# Side-chain replacements in a nanobody against a Corynebacterium DUF4406 protein

An alanine in one of the target's helices sat at the centre of this site, with nanobody side chains gathered around its methyl group and backbone. The target was a DUF4406 domain-containing protein from Corynebacterium, possibly a single domain of it. All complexes here were modelled, so structures and outcomes alike are predictions, not measurements.

Target sequence: MTQIAMYLAGPMTGIPEYNYPTFHAAANKFRAAGYTVLSPAEDEYESQLTAPLPENAEHKYDHYLRLGIEKLLKADAVHMLQGWQSSAGATLEHDIAQKLRLAITYEEPPAS

Starting nanobody: EVQLVESGGGLVQAGGSLRLSCVASGITSGNFIMAWYRQPPGNERDWVATIDRVYTRYADSVKGRFTVSRDNAKNTLYLQMNSLEPEDTATYYCWDVFNDIWGQGTLVTVSS

This is the structural model for those sequences.
Amino acid sequence: MTQIAMYLAGPMTGIPEYNYPTFHAAANKFRAAGYTVLSPAEDEYESQLTAPLPENAEHKYDHYLRLGIEKLLKADAVHMLQGWQSSAGATLEHDIAQKLRLAITYEEPPAS
Amino acid sequence: EVQLVESGGGLVQAGGSLRLSCVASGITSGNFIMAWYRQPPGNERDWVATIDRVYTRYADSVKGRFTVSRDNAKNTLYLQMNSLEPEDTATYYCWDVFNDIWGQGTLVTVSS
């Protein structure tokens, strides 16, 4: 069975509920369209990182960024959620996806 | 507003072939992910196939028999259905995944 994995990238920090509702809605939609979805807002992925979660906020951020990059590397495609351009993590993930020539789709904003 | 109109449904003998069309009209943006769903009589809608800019994906039940394709110049999505079986009997819908727009459906009946 061939599966196409889609990673979701977008802003989380500074948004209510870490923007999880937006990530969950997108995951549901792409799963209904036949994708396997890798989302930073979900725990269903088994990470190969072995270090424990750091206690301070700065290194917690680094830890979660590493988890996101790990998921991205297992993906065949990436979907950029609205607002990704203002997120350092999502912008980095976008750069990686471009360098790896992954299929990239974008949440379309209103006309501009 | 985007509107999707399916056509090409009808009655066909088991083992036969049929090609469905889905024409998009109106303003279409971010229309890089399109899917086919089907709803057998008295049952829920099932995913059939998805096409994006890079990949096509199929439900296991139709893999090898159905082919999804797109003609961007005509804003038309196709579903070529070969080796049809009675269990393929359903109303077939096209779905614009990004815009979350559904067509009204076209009925396919496969007689034994």
């Amino acid at each position: 069975m061939t599966q196409i994995a889609m990673y979701l990238a977008g802003p989380m920090t500074g948004i209510p509920e870490y923007n999880y509702p937006t990530f969950h809605a997108a995951a549901n939609k792409f799963r209904a369209a036949g994708y396997t979805v890798l989302s930073p807002a979900e725990d269903e992925y088994e990470s190969q990182l072995t270090a424990p979660l750091p206690e301070n906020a700065e290194h917690k951020y680094d830890h979660y960024l590493r988890l996101g990059i790990e998921k991205l590397l297992k993906a065949d495609a990436v979907h950029m959620l609205q607002g990704w351009q203002s997120s350092a993590g999502a912008t980095l993930e976008h750069d990686i996806a471009q360098k790896l020539r992954l299929a990239i789709t974008y949440e379309e904003p209103p006309a501009s | 507003e985007v509107q999707l109109v399916e056509s090409g449904g009808g009655l066909v003998q088991a083992g036969g072939s049929l090609r469905l069309s889905c024409v998009a009209s109106g303003i279409t943006s971010g229309n890089f992910i399109m899917a086919w769903y089907r709803q057998p009589p008295g049952n829920e809608r099932d995913w059939v196939a998805t096409i994006d800019r890079v990949y096509t994906r199929y439900a296991d039940s139709v893999k090898g028999r159905f082919t999804v394709s797109r003609d961007n110049a005509k804003n038309t999505l196709y579903l070529q259905m070969n080796s049809l079986e009675p269990e393929d009997t359903a109303t077939y819908y096209c779905w614009d995944v990004f815009n979350d727009i559904w067509g009204q459906g076209t009925l396919v009946t496969v007689s034994s």

Numbering is sequential along each chain, not an antibody scheme.

That alanine was the target's Ala33. The binder's Trp47 and Thr50 hydrogen-bonded to its backbone, and Trp95 and Val97 of CDR3 packed against it. Binder Tyr37 hydrogen-bonded to the backbone of neighbouring Ala32, while CDR2 reached the target's Ile4, Tyr35 and Ala103.

Each variant was built on the best design so far, called the reference, and compared with it. All replacements were in the binder.

## Ser29→Thr + Asp52→Gly + Phe98→Trp

Ser29 in CDR1 grazed the target's Glu108, Asp52 in CDR2 hydrogen-bonded to its Tyr35, and Phe98 in CDR3 lay against its Glu107. The predicted binding verdict was much worse, and the model could not place the nanobody reliably. Glycine cannot supply the aspartate's side-chain hydrogen bond, which may have mattered, but the replacements were not separated.

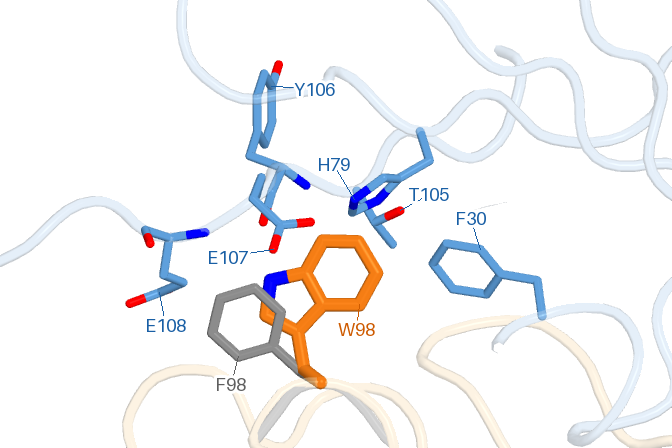
Phe98→Trp laid onto the reference pose near target Phe30, His79 and Glu107, with the old side chain gray, the new one orange and target residues blue. These views use one predicted model apiece and draw its polar contacts as dashes; only those that persist from model to model count as bonds in the text.

## Ser29→Asn + Tyr55→Pro + Phe98→Tyr

Alongside Ser29 and Phe98, near the target's glutamates, this variant changed CDR2's Tyr55, which rested on target Ile4. Computed scoring placed it far below the reference, with no dependable binding geometry. Proline removes an aromatic face and constrains the backbone, making it a plausible but unproven cause.

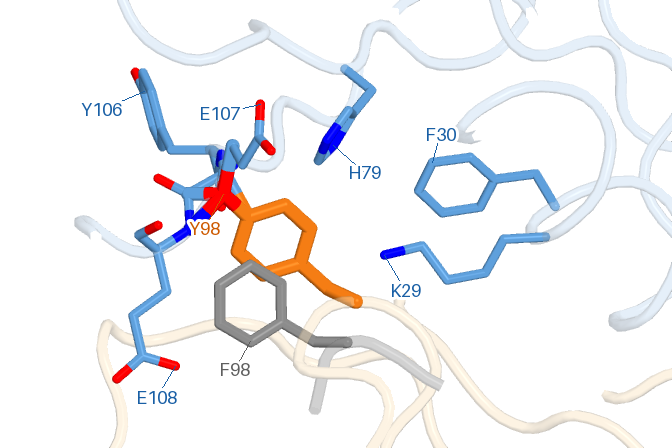
Phe98→Tyr near target Phe30, His79 and Glu107.

## Phe98→Gly

Here only the ring lying against target Glu107 was removed. The replacement was predicted to be roughly neutral for binding, so the reference stayed. Gly98 just brushed the target's Lys29, and the backbone of binder Val97 gained a hydrogen bond to that lysine. Either the ring contributed little beside a charged glutamate, or the new bond offset its loss.

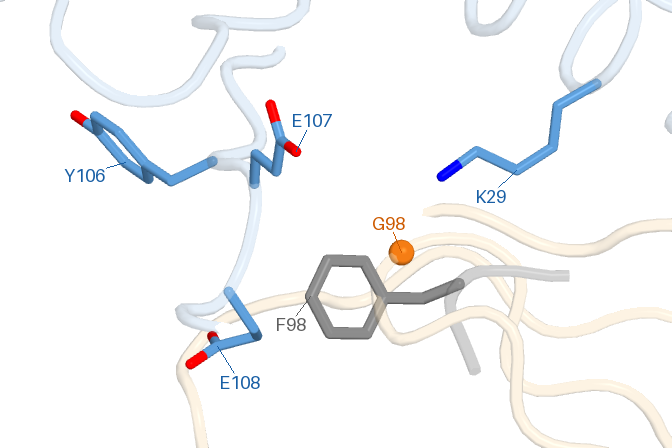
Phe98→Gly near target Lys29, Tyr106 and Glu107.

## Gly30→Glu + Tyr55→Lys + Trp95→Tyr

Gly30 in CDR1 skimmed target Glu108, Tyr55 covered target Ile4, and Trp95 lay across the target's Lys29, Ala32 and Ala33. Predicted binding worsened sharply, and no trustworthy complex emerged. Each replacement had a possible cost: an acid near an acid, a charge against a hydrophobic residue, and a smaller ring over the helix.

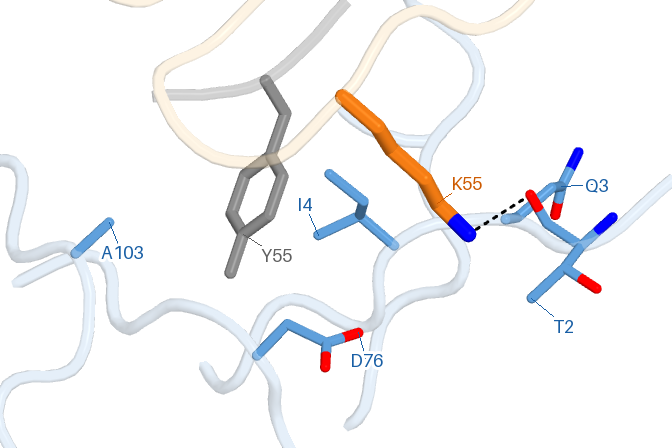
Tyr55→Lys near target Ile4, Asp76 and Ala103.

## Ile33→Phe + Val54→Ala + Tyr55→Thr

The binder's Ile33, in CDR1, lightly touched target Phe30, Tyr35 and Thr105. Val54 sat against target Ala103, and Tyr55 against Ile4. The modelled variant scored well below the reference, and its placement was uncertain. Enlarging one side chain while shortening two others may have spoiled the fit of the loops.

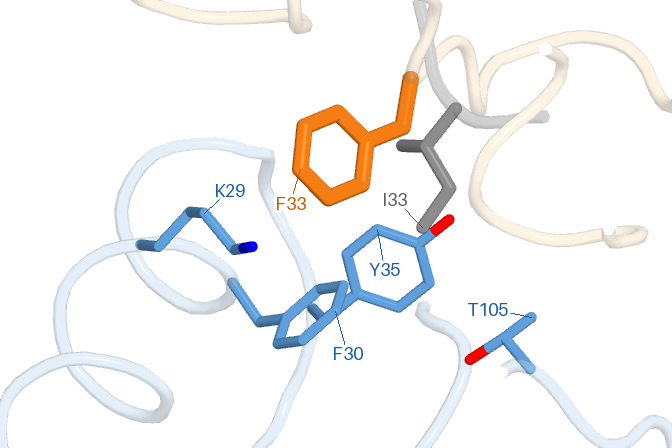
Ile33→Phe near target Phe30, Tyr35 and Thr105.

## Asp52→Tyr + Val97→Tyr + Phe98→Lys

Asp52 bonded to target Tyr35, Val97 nestled against target Lys29 and Ala33, and Phe98 met Glu107. Together these replacements were a large predicted setback, leaving no reliable pose. Lysine might have complemented the glutamate, but tyrosines in place of two compact residues could have crowded the interface.

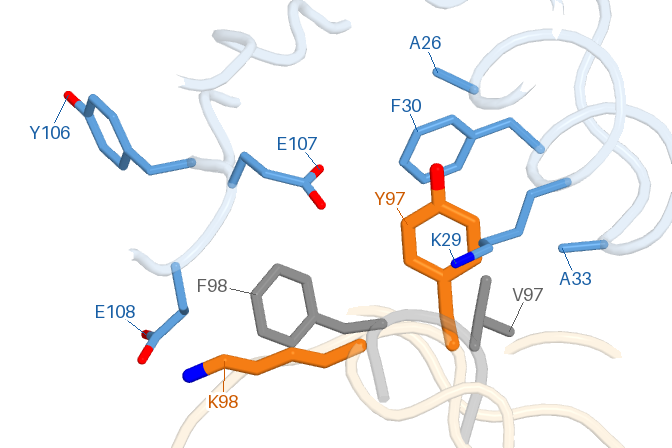
Val97→Tyr + Phe98→Lys laid onto the reference pose near target Lys29, Ala33 and Glu107.

## Arg57→Trp

Arg57 in CDR2 leaned on the target's Ile4. The computed verdict was greatly improved binding, and this variant became the reference.

Trp57 packed against target Ile4, Gly34 and Tyr35 and hydrogen-bonded to the Gly34 backbone, while binder Thr50 lost its packing on Ala33 but kept its hydrogen bond. A flat indole can lie close to a glycine. However, the replacement also removed a flexible, charged side chain from beside a hydrophobic residue, and that alone may have helped.

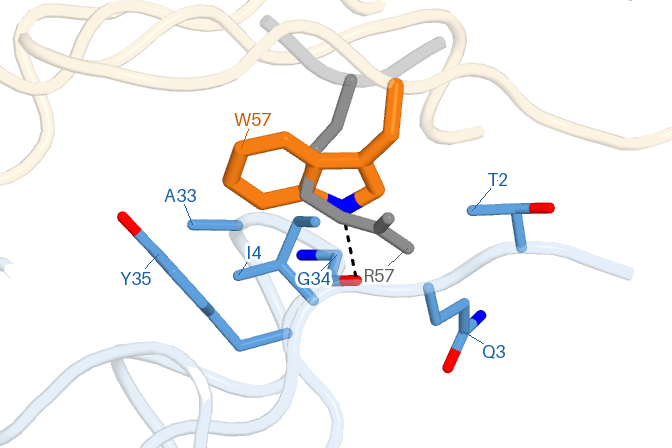
Arg57→Trp near target Ile4, Gly34 and Tyr35.

## Tyr55→Leu + Trp57→Ser + Val97→Leu

In the new reference, Tyr55 touched target Ile4 and Asp76, Trp57 covered Ile4, Gly34 and Tyr35, and Val97 sat on target Ala33. Scoring of the model put this variant far below the reference.

Leu55 kept Ile4 but lost Asp76, Ser57 made only glancing contacts, and Leu97 shifted from Ala33 to target Lys29 and Phe30. Binder Asp52 gained packing on Tyr35, while binder Ile33 lost it on Phe30. With so much rearranged, no single replacement could be blamed.

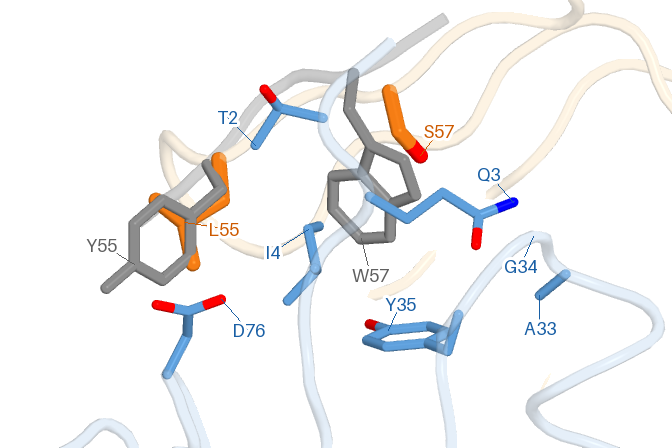
Trp57→Ser + Tyr55→Leu near target Ile4, Gly34, Tyr35 and Asp76.

## Ile33→Phe + Thr50→Trp + Trp95→Val

Binder Ile33 packed against target Phe30 and Tyr35, Thr50 in CDR2 bonded to the target's Ala33 backbone, and Trp95 covered Ala32 and Ala33. The combination was a severe setback for predicted binding, with no convincing docked arrangement. A tryptophan probably had little room where threonine approached the backbone, and valine would cover less of the helix.

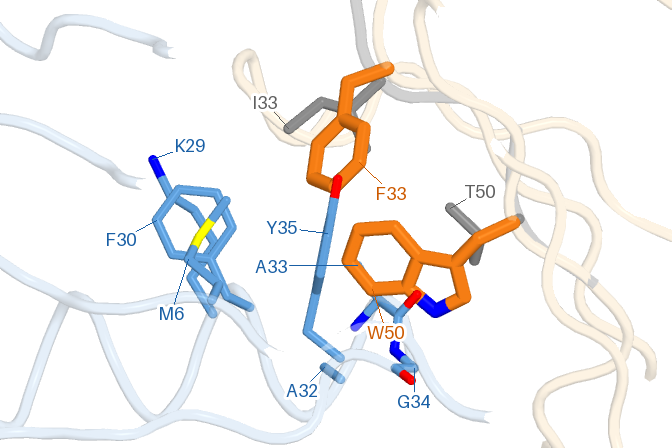
Thr50→Trp + Ile33→Phe laid onto the reference pose near target Phe30, Ala33 and Tyr35.

## Tyr55→Trp

Tyr55 spanned the target's Ile4 and Asp76. With this replacement alone, the predicted verdict was much worse. Trp55 kept both contacts and added target Ala103, so the contacts did not explain the drop. The position may favor tyrosine's particular shape or its hydroxyl over extra surface.

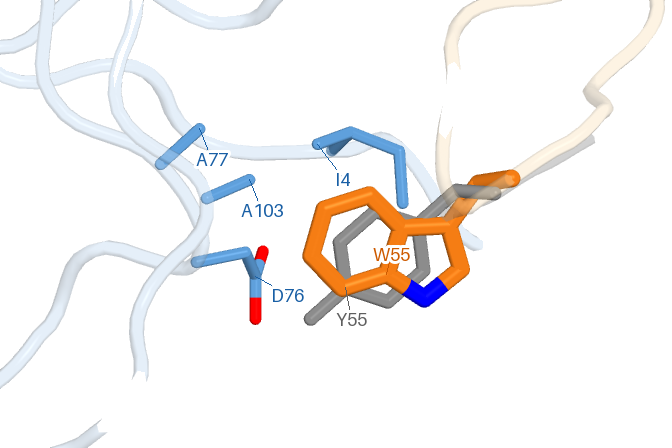
Tyr55→Trp near target Ile4, Asp76 and Ala103.

## Trp95→Met

Trp95 lay over the target's Ala32 and Ala33. In computed scoring, the methionine variant fell far below the reference and had no well-defined pose. Adjacent alanines make a low, nonpolar surface that suits a broad, rigid ring, and a flexible chain probably could not stand in for it. The earlier variants containing Tyr95 or Val95 fit that reading.

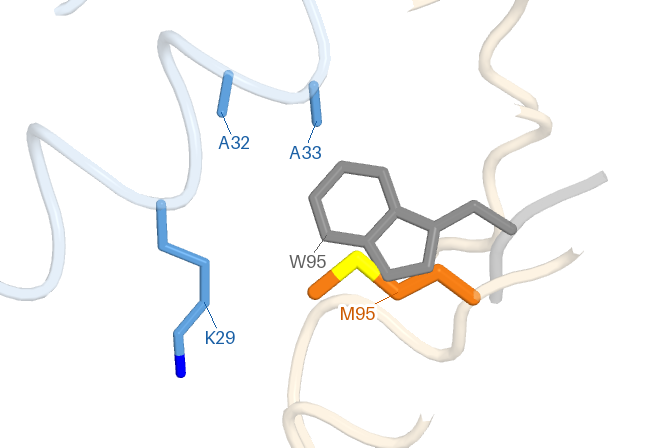
Trp95→Met near target Lys29, Ala32 and Ala33.

## Ile33→Val + Asp52→Phe + Phe98→Tyr

Binder Ile33 touched target Phe30 and Tyr35, Asp52 bonded to Tyr35, and Phe98 now rested on target His79. Introduced together, the replacements were predicted to harm binding badly, and the model settled on no credible complex. Losing the aspartate's hydrogen bond was again a suspect, though again not isolated.

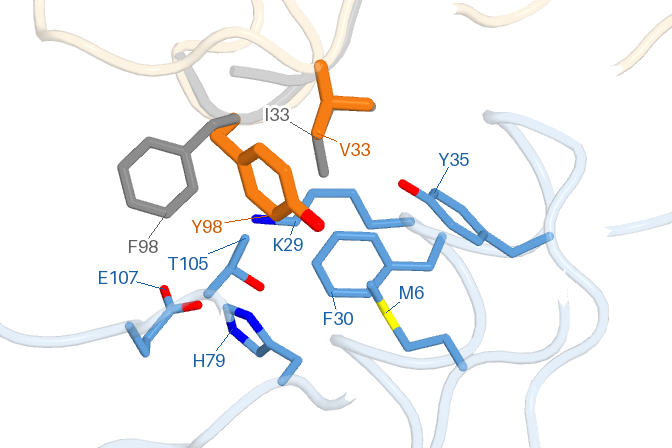
Phe98→Tyr + Ile33→Val laid onto the reference pose near target Phe30, Tyr35 and His79.

## Trp57→Ser

This replacement by itself removed the indole that packed on target Ile4, Gly34 and Tyr35 and bonded to the Gly34 backbone. Predicted binding held about steady, and the reference kept Trp57.

Ser57 made no lasting contact with the target, so the tryptophan's contacts appeared dispensable. The earlier gain may have come mostly from losing arginine. The result also pointed toward Leu55, Leu97 or the combination as the problem in the triple variant containing Ser57.

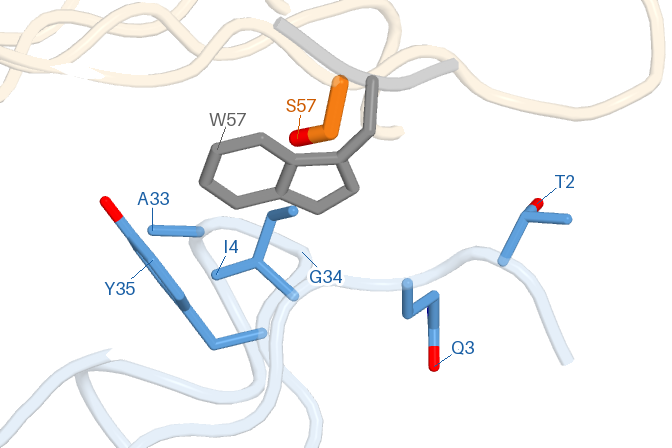
Trp57→Ser near target Ile4, Gly34 and Tyr35.

## Tyr55→Pro

The tyrosine against target Ile4 and Asp76 was now changed to proline on its own. The model scored far beneath the reference. Pro55 only grazed Ile4 and lost Asp76, although binder Asp52 gained packing on target Tyr35. Since a larger ring had also fared poorly, this position probably needed a specific fit.

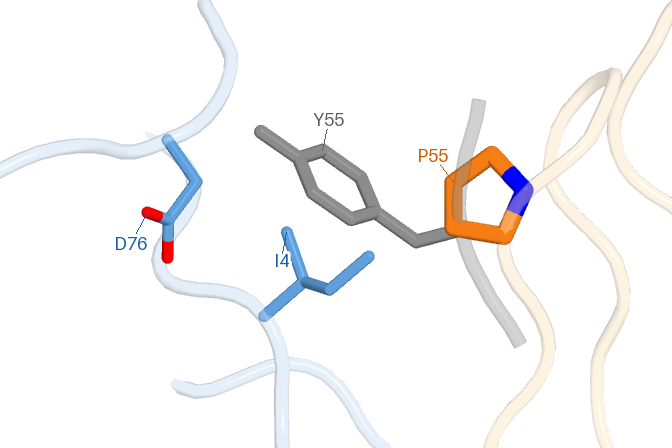
Tyr55→Pro near target Ile4 and Asp76.

## Met34→Ile + Phe98→Leu + Asp100→Ser

Neither Met34 in CDR1 nor Asp100 in CDR3 made steady target contact, while Phe98 lay on target His79. The set was a clear improvement in predicted binding, and all three replacements entered the reference.

Leu98 packed against target Phe30 and Thr105, Ser100 brushed target Lys29, and Ile34 still had no steady contact. The binder's Asn31, Ile33 and Val54 gained packing on the target's Tyr106, Thr105 and Ala103, respectively. The loops may have settled closer to that strand, with leucine suiting the nonpolar surface by Phe30, but the credit belonged to the set.

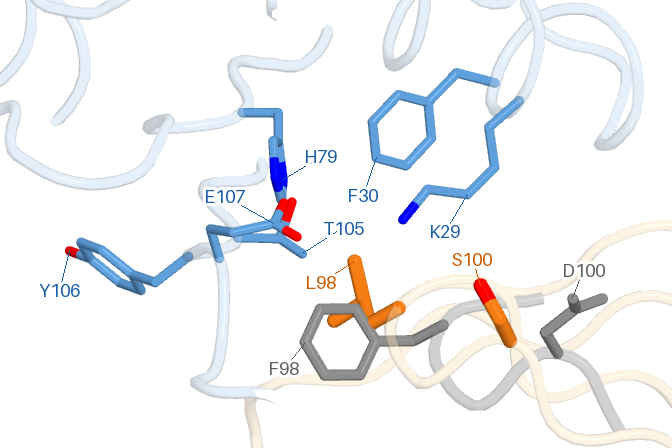
Phe98→Leu + Asp100→Ser near target Lys29, Phe30, His79 and Thr105.

## Asn31→Tyr + Tyr58→Trp + Val97→Ile

Asn31 in CDR1 packed on target Tyr106 and bonded to its backbone, and Tyr58 in CDR2 skimmed target Met1. Val97 touched the target's Lys29, Phe30 and Ala33, with a backbone hydrogen bond to Lys29. The predicted verdict was far worse, with no reliable placement. Every replacement added bulk, which may have been too much at the close contacts made by Asn31 and Val97.

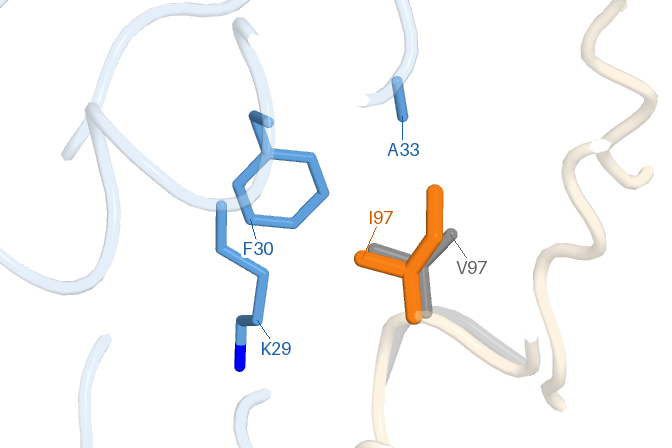
Val97→Ile near target Lys29, Phe30 and Ala33.

## The resulting design

The best design overall carried Met34→Ile + Arg57→Trp + Phe98→Leu + Asp100→Ser. Its predicted binding was far better than that of the starting nanobody, and its interface was modelled with confidence.

Final nanobody: EVQLVESGGGLVQAGGSLRLSCVASGITSGNFIIAWYRQPPGNERDWVATIDRVYTWYADSVKGRFTVSRDNAKNTLYLQMNSLEPEDTATYYCWDVLNSIWGQGTLVTVSS

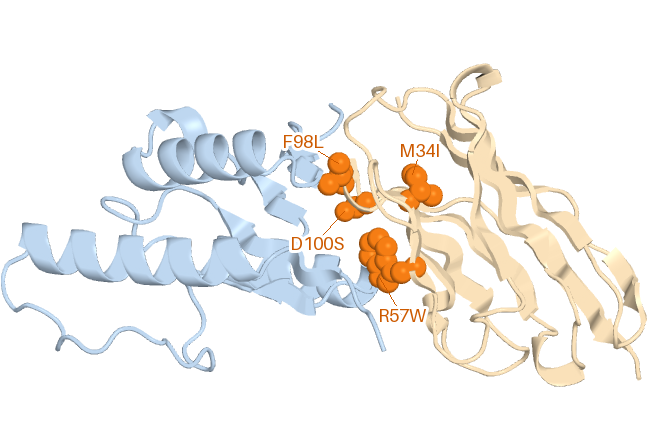
The whole final complex, with the target pale blue, the binder pale orange and side chains that differ from the start as orange spheres.

## What this target wants from a binder

The predictions favored a broad ring, binder Trp95, over the target's Ala32 and Ala33, with compact Val97 beside it. Binder Tyr37, Trp47 and Thr50 supplied hydrogen bonds to the backbone of those alanines, though none was tested alone. In CDR2, the models favored Tyr55 against target Ile4 and Asp76, where both tryptophan and proline did much worse.

Binder position 57 was more forgiving: tryptophan and serine performed alike, and arginine appeared to be the residue to avoid. Position 98 tolerated glycine, and leucine against target Phe30 and Thr105 was part of an improved set.

On weaker evidence, from combined replacements only, the predictions favored keeping binder Asp52 bonded to target Tyr35, Asn31 bonded to the Tyr106 backbone, and Ile33 against Phe30 and Tyr35. They argued against bulkier side chains at binder positions 31, 33, 50, 52 and 97, and against assuming that more contacts mean better binding.